The target is an S1-like domain-containing protein from Cytomitobacter.

Target sequence: MSSTSIQFYGIVESICAGRIIVLLQEEVKTKTKVKENTRIAASLSGRIKNNKIRITIGDKVRLNVNSDNLQKGIIVFREK

Starting antibody Fv, numbered sequentially along each chain: VH: EVQLQQSGPELVKPGASVKISCKASGYNVTYLIINWMKQSPEKSLEWIGEILILKGKTTDNQKFKAKATLTVDKSSSTAYMQLKSLTSEDSAVYYCARTTPRYWGQGTSVTVSS VL: DIVLTQSPASLAVSLGQRATISCRASESVEYFFYTNLQWYQQKPGQPPKVLIYAASRLFSGVPARFSGSGSGTDFSLNIHPVEEDDIAMYFCQQSKKFPVTFGGGTKLEIK

Nothing here is measured in a lab: the structures are computed, and so is the score used to call each effect.

## Variant 1: Glutamate in CDR-H3

What does heavy-chain T99->E do to the starting design?

Result: The variant is a better predicted binder and becomes the running best. The threonine only grazes target S14, while the longer glutamate packs against target E13. That puts two negative charges close together, which is normally unfavorable. The added packing may outweigh the repulsion, but the contacts do not fully explain the gain.

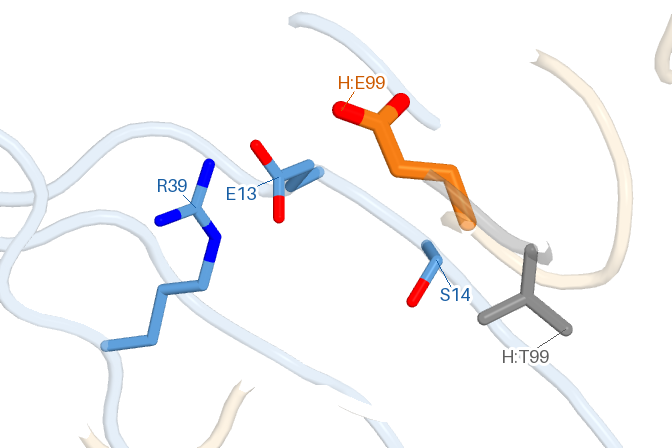
Heavy-chain T99->E beside target E13, S14 and R39, with the old side chain in gray, the new one in orange and target residues in blue. Dashes in these pictures mark polar contacts in a single prediction; the text goes by what most predictions agree on, which may be fewer bonds.

## Variant 2: A hydroxyl in CDR-L1

What happens when light-chain Y31->F removes a hydroxyl group?

Result: Predicted affinity is about the same, and the running best stays. Both rings pack on target G18, so the hydroxyl seems to add little. Elsewhere, heavy-chain N28 stops packing on target N37, at no evident net cost.

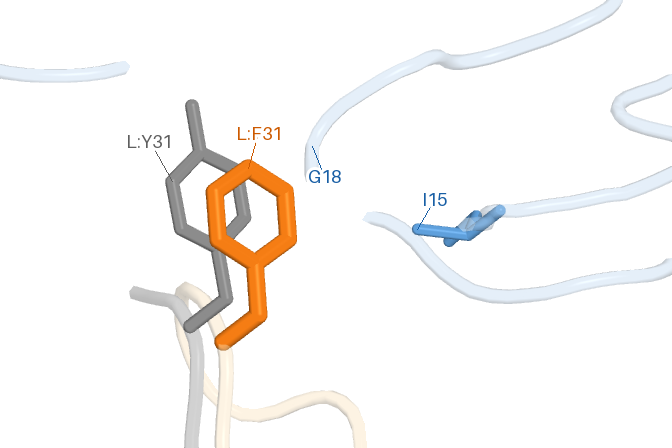
Light-chain Y31->F with target I15 and G18.

## Variant 3: Both third loops

How does the design respond to heavy-chain R102->K in CDR-H3 together with light-chain S95->I in CDR-L3?

Result: The pair is level with the running best by the score and is not kept. Heavy-chain R102 hydrogen-bonds to the backbone of target E13, whereas lysine finds no lasting contact. Light-chain I95 does what the serine does, packing on target C16 and hydrogen-bonding to A17. That bond joins two backbones, so it can survive a change of side chain.

Heavy-chain E99 trades its contact with target E13 for a salt bridge to R19. Heavy-chain T100 gains packing on target S14, and heavy-chain N28 loses a hydrogen bond to target T38. These shifts may simply cancel.

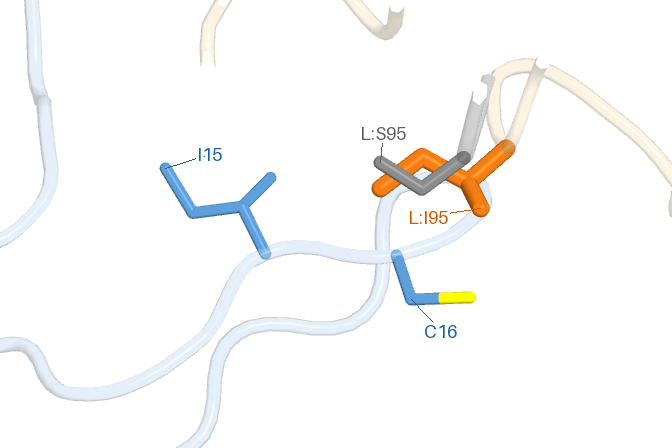
Light-chain S95->I with target I15 and C16.

## Variant 4: The ring in CDR-L3

What follows from light-chain F98->I?

Result: This variant is predicted to bind worse and is set aside. The phenylalanine lies against target C16 and A17. With isoleucine, the complex cannot be placed reliably enough to read new contacts. Both residues are hydrophobic, so a reasonable inference is that these small target side chains are better covered by a broad, flat ring than by a short, branched group.

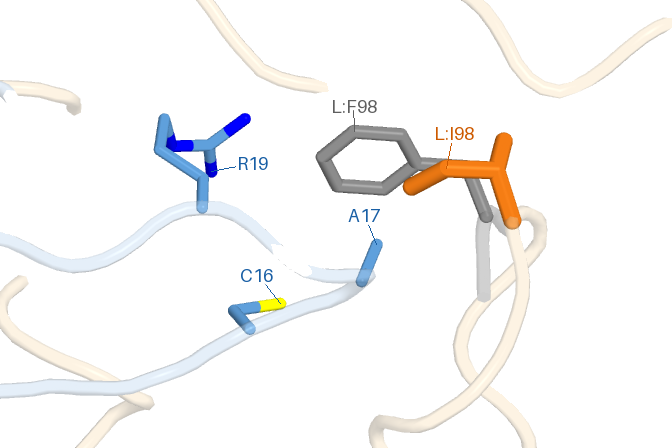
Light-chain F98->I with target C16, A17 and R19.

## Variant 5: Two tyrosines

What is the effect of heavy-chain Y27->R in CDR-H1 combined with light-chain Y34->L in CDR-L1?

Result: Predicted affinity is lower, so both tyrosines stay. Heavy-chain Y27 only brushes target N37, but light-chain Y34 packs across target I15, T56 and I57. The variant's binding pose is too uncertain to interpret. Leucine may be too small to span that largely nonpolar patch, though the two swaps cannot be separated here.

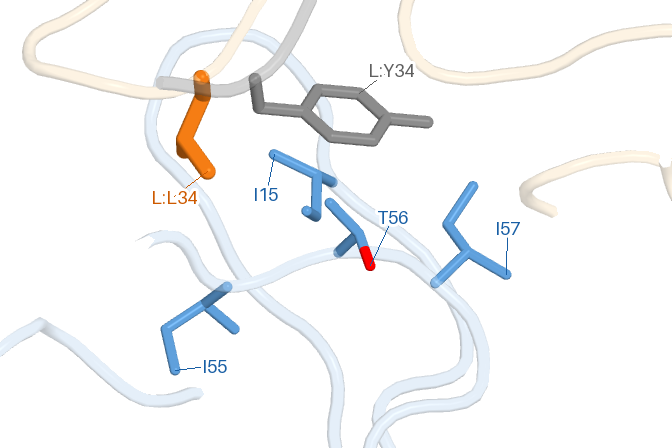
Light-chain Y34->L with target I15, I55, T56 and I57.

## Variant 6: Tryptophan in CDR-L1

How does a larger ring, light-chain Y31->W, fare?

Result: The swap is predicted to bind better, giving a new running best that also retains heavy-chain E99. Tyrosine packs only on target G18. Tryptophan keeps that contact and adds I15, I20 and L44. Glycine has no side chain, which plausibly leaves room for the double ring to reach the hydrophobic residues around it. Since phenylalanine makes no predicted difference here, ring size seems to matter more than the hydroxyl.

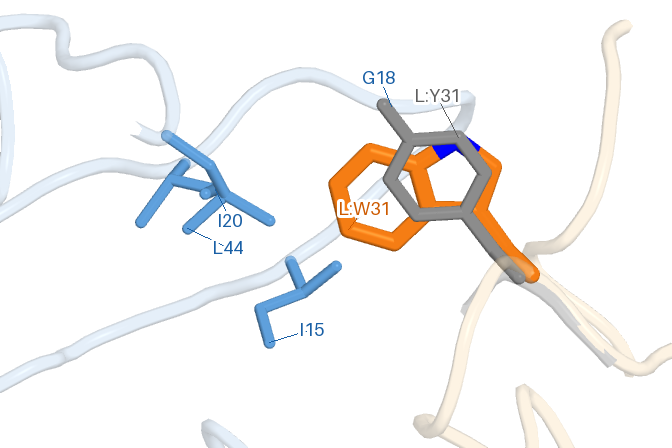
Light-chain Y31->W with target I15, G18, I20 and L44.

## Variant 7: Proline in CDR-L1

What does light-chain Y34->P do on its own?

Result: It makes a far poorer predicted binder and is dropped. The swap removes the ring that covers target I15, T56 and I57, and no dependable pose emerges. Proline also restricts the backbone and lacks an amide hydrogen, so the cost could come from lost packing, a distorted loop or both.

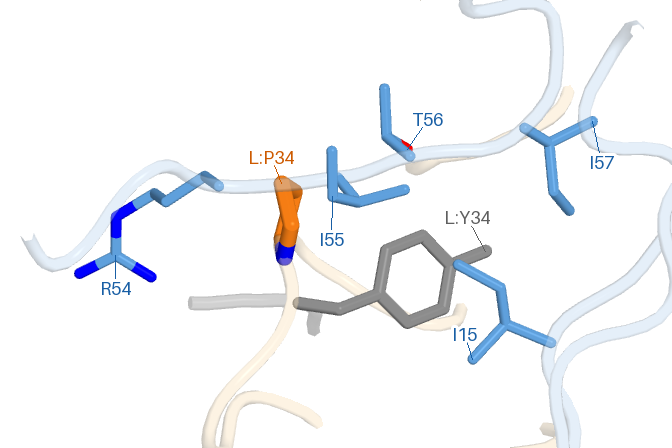
Light-chain Y34->P with target I15, R54, I55, T56 and I57.

## Variant 8: A charge reversal and a leucine

What happens when heavy-chain E99->R accompanies light-chain Y34->L?

Result: Predicted affinity is much lower, and neither swap is kept. Heavy-chain E99 sits against target E13, where a positive charge might look attractive, although target R19 and R39 are also nearby. Light-chain position 34 again loses the ring that packs on target I15, T56 and I57.

The model gives no trustworthy arrangement for this variant. All three variants that replace light-chain Y34 are inferior by the score, which casts suspicion on the leucine and leaves the arginine's own effect unknown.

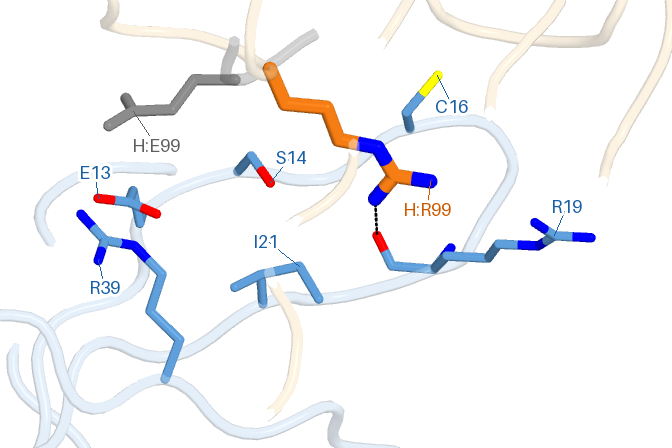
Heavy-chain E99->R with target E13, S14, C16, R19, I21 and R39.

## Variant 9: Glycine in CDR-H3

What comes of removing a side chain with heavy-chain R102->G?

Result: The variant is predicted to bind about as well, and the running best is unchanged. The arginine hydrogen-bonds to the backbone of target E13 and packs on I57. Glycine does neither, but neighboring heavy-chain P101 takes up packing on I57, which may compensate.

Heavy-chain E99 and T100 also lose their packing on target E13 and C16, respectively, and heavy-chain N28 loses a hydrogen bond to the backbone of target E36. Evidently this set of contacts can shift with little net effect.

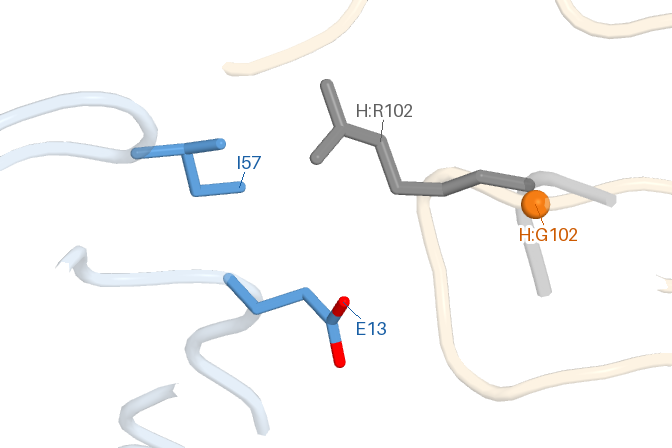
Heavy-chain R102->G with target E13 and I57.

## Variant 10: Lysine in CDR-H1

How does heavy-chain Y31->K change the prediction?

Result: The variant is inferior by the score, so the tyrosine remains. The ring packs on target R39. Lysine packs there too and adds a hydrogen bond to its backbone, while heavy-chain N28 loses its bond to the backbone of target E36. The likely problem is that a ring suited to lying against arginine gives way to a second positive charge, a cost the new hydrogen bond does not seem to repay.

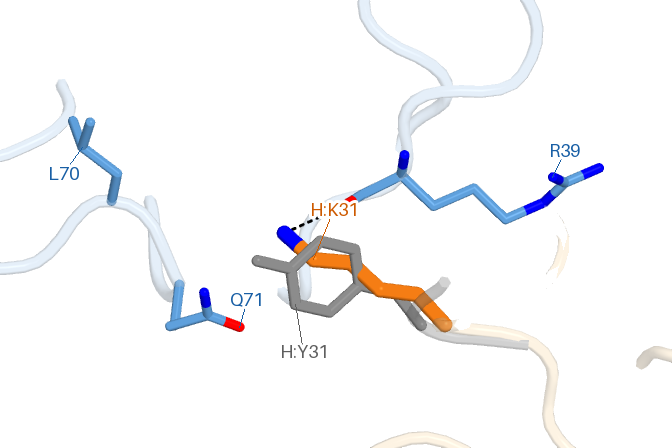
Heavy-chain Y31->K with target R39, L70 and Q71.

## Variant 11: Leucine in CDR-H3

What about an aliphatic side chain, heavy-chain R102->L?

Result: Predicted affinity falls, and the swap is not carried forward. Leucine keeps neither the arginine's hydrogen bond to the target E13 backbone nor its packing on I57. Light-chain F33 also loses its backbone hydrogen bond to target R54.

Glycine gives up the same arginine contacts without a predicted penalty, so their loss alone is not the explanation. The difference may lie in the broken R54 bond, or in the absence of replacement packing on I57.

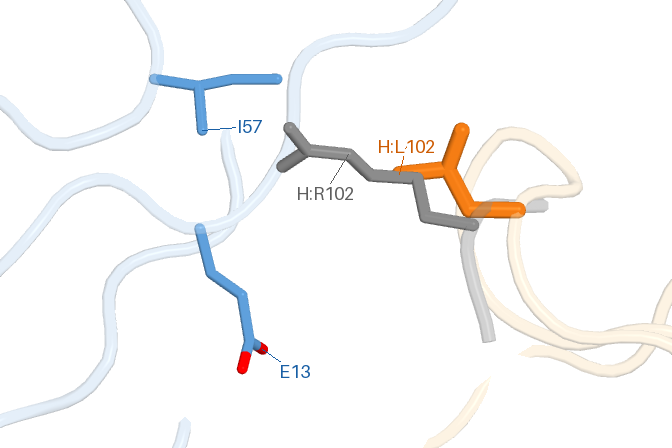
Heavy-chain R102->L with target E13 and I57.

## Variant 12: Two polar swaps

What do heavy-chain L54->E in CDR-H2 and light-chain F32->H in CDR-L1 do together?

Result: The pair is superior by the score, and both swaps enter the running best. Heavy-chain position 54 scarcely reaches target Q71 before or after. Light-chain H32 packs on target L44 and K49, just as phenylalanine does, and heavy-chain T100 loses its packing on target C16.

These contacts do not account for the gain. Both swaps replace a hydrophobic side chain with a polar one, which might suit partly exposed positions, but neither can be credited alone.

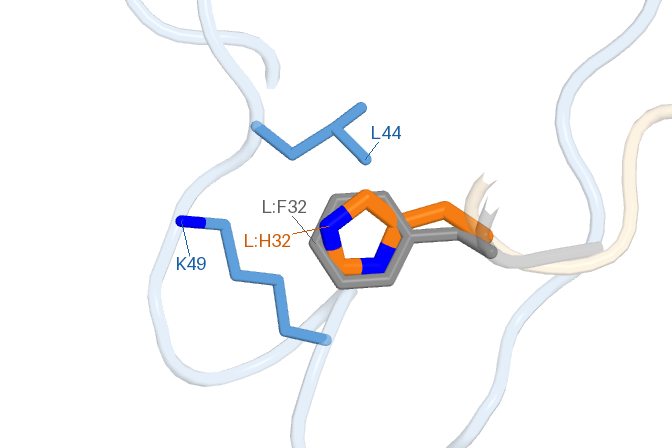
Light-chain F32->H with target L44 and K49.

## Variant 13: Two rings in CDR-H3

How does the loop take heavy-chain T100->P together with heavy-chain R102->F?

Result: Predicted affinity is higher, making this the new running best. Beforehand, heavy-chain T100 only skims target S14 and I15, and heavy-chain R102 by now hardly contacts target I57. Afterward, the proline packs on target E13 and the phenylalanine on I57.

Their neighbors change too. Heavy-chain R98 forms a salt bridge with target E13, while heavy-chain E99 leaves that like charge to hydrogen-bond with and pack on target S14. Proline may hold the loop in a shape that pairs these groups better, and the flat ring may reach I57 where leucine does not. The gain belongs to the two swaps together.

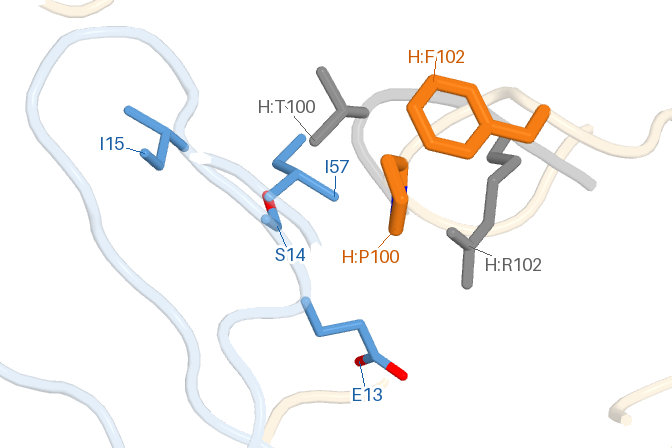
Heavy-chain T100->P and R102->F with target E13, S14, I15 and I57.

## Variant 14: An isomer in CDR-H2

Does heavy-chain I53->L make a difference?

Result: Predicted binding is essentially unchanged, and the isoleucine stays. Neither side chain has a persistent contact with the target, which fits the neutral outcome. Heavy-chain F102 loses its packing on target I57 without a clear penalty, a reason not to give that one contact too much weight.

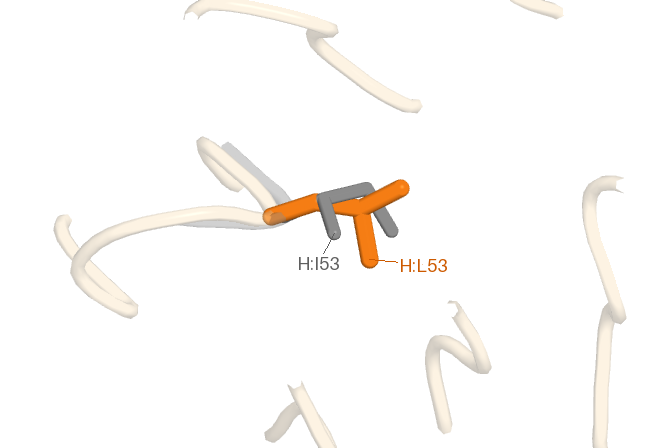
Heavy-chain I53->L, with no target residue close enough to be drawn.

## Variant 15: Aromatic exchanges in CDR-H1

What is the outcome of heavy-chain Y27->W plus heavy-chain Y31->F?

Result: The score is about even with the running best, which stays in place. Heavy-chain Y27 lightly brushes target E36 and N37, and tryptophan brushes only N37. Heavy-chain F31 preserves the tyrosine's packing on target I21, R39 and A41. Set beside the lysine variant, this suggests that position 31 benefits from its ring and can spare the hydroxyl.

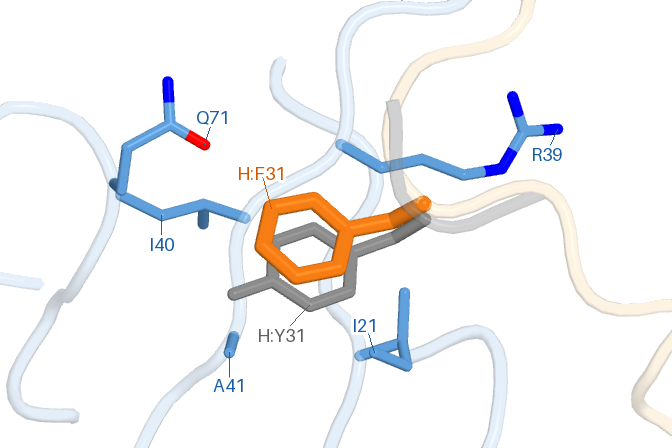
Heavy-chain Y31->F with target I21, R39, I40, A41 and Q71.

## Variant 16: Asparagine and isoleucine

What happens with heavy-chain Y27->N and light-chain H32->I?

Result: This is a poorer predicted binder, and neither swap is adopted. Heavy-chain position 27 stays peripheral, going from faint contact with target E36 and N37 to faint contact with N37 alone. Light-chain H32 packs on target L44 in the running best, whereas isoleucine packs on K49 instead. Losing a ring against L44 is a plausible cause, but heavy-chain position 27 loses its ring too and could contribute.

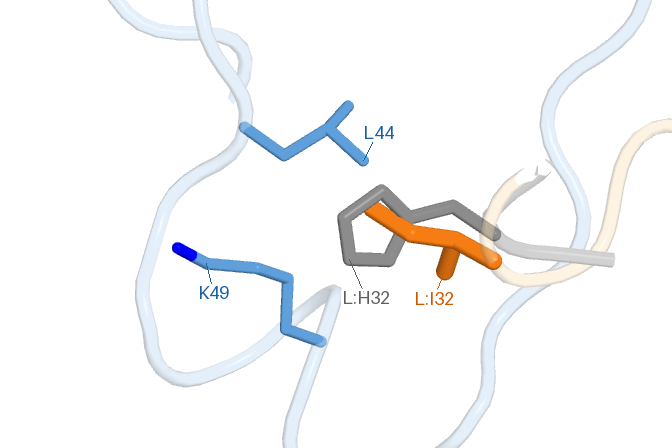
Light-chain H32->I with target L44 and K49.

## The final design

The overall best is variant 13, which carries heavy-chain L54->E, T99->E, T100->P and R102->F, plus light-chain Y31->W and F32->H. It is a far better predicted binder than the starting design, with an interface modelled at moderate confidence.

Final sequence: VH: EVQLQQSGPELVKPGASVKISCKASGYNVTYLIINWMKQSPEKSLEWIGEILIEKGKTTDNQKFKAKATLTVDKSSSTAYMQLKSLTSEDSAVYYCAREPPFYWGQGTSVTVSS VL: DIVLTQSPASLAVSLGQRATISCRASESVEWHFYTNLQWYQQKPGQPPKVLIYAASRLFSGVPARFSGSGSGTDFSLNIHPVEEDDIAMYFCQQSKKFPVTFGGGTKLEIK

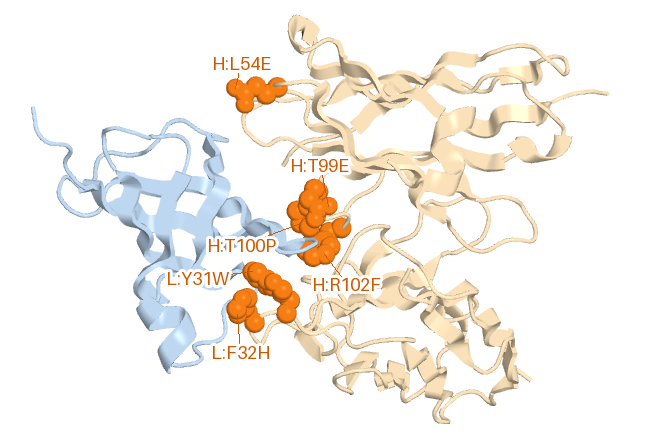
The whole final complex, with the target in pale blue, the binder in pale orange and side chains that differ from the start as orange spheres.

## What this target wants

The predictions favor light-chain aromatic rings on the target's nonpolar patches: a large W31 over I15, G18 and I20, Y34 across I15, T56 and I57, and F98 against C16 and A17. Light-chain position 32 does well with a ring on target L44, with histidine arriving only as part of a pair. Light-chain F33 and S95 supply backbone hydrogen bonds to target R54 and A17, and position 95 appears to tolerate a different side chain.

On the heavy chain, the predictions favor tyrosine or phenylalanine at position 31, against target I21, R39 and A41. In CDR-H3 they favor E99 along with the P100 and F102 pair, an arrangement in which R98 meets target E13 and E99 meets target S14. Heavy-chain E50 forms a salt bridge with target R19 in both the starting and final models, though no variant tests it.

The swaps to avoid, by these predictions, are those that strip the ring from light-chain Y34 or F98, put lysine at heavy-chain position 31 beside target R39, or put leucine at heavy-chain position 102.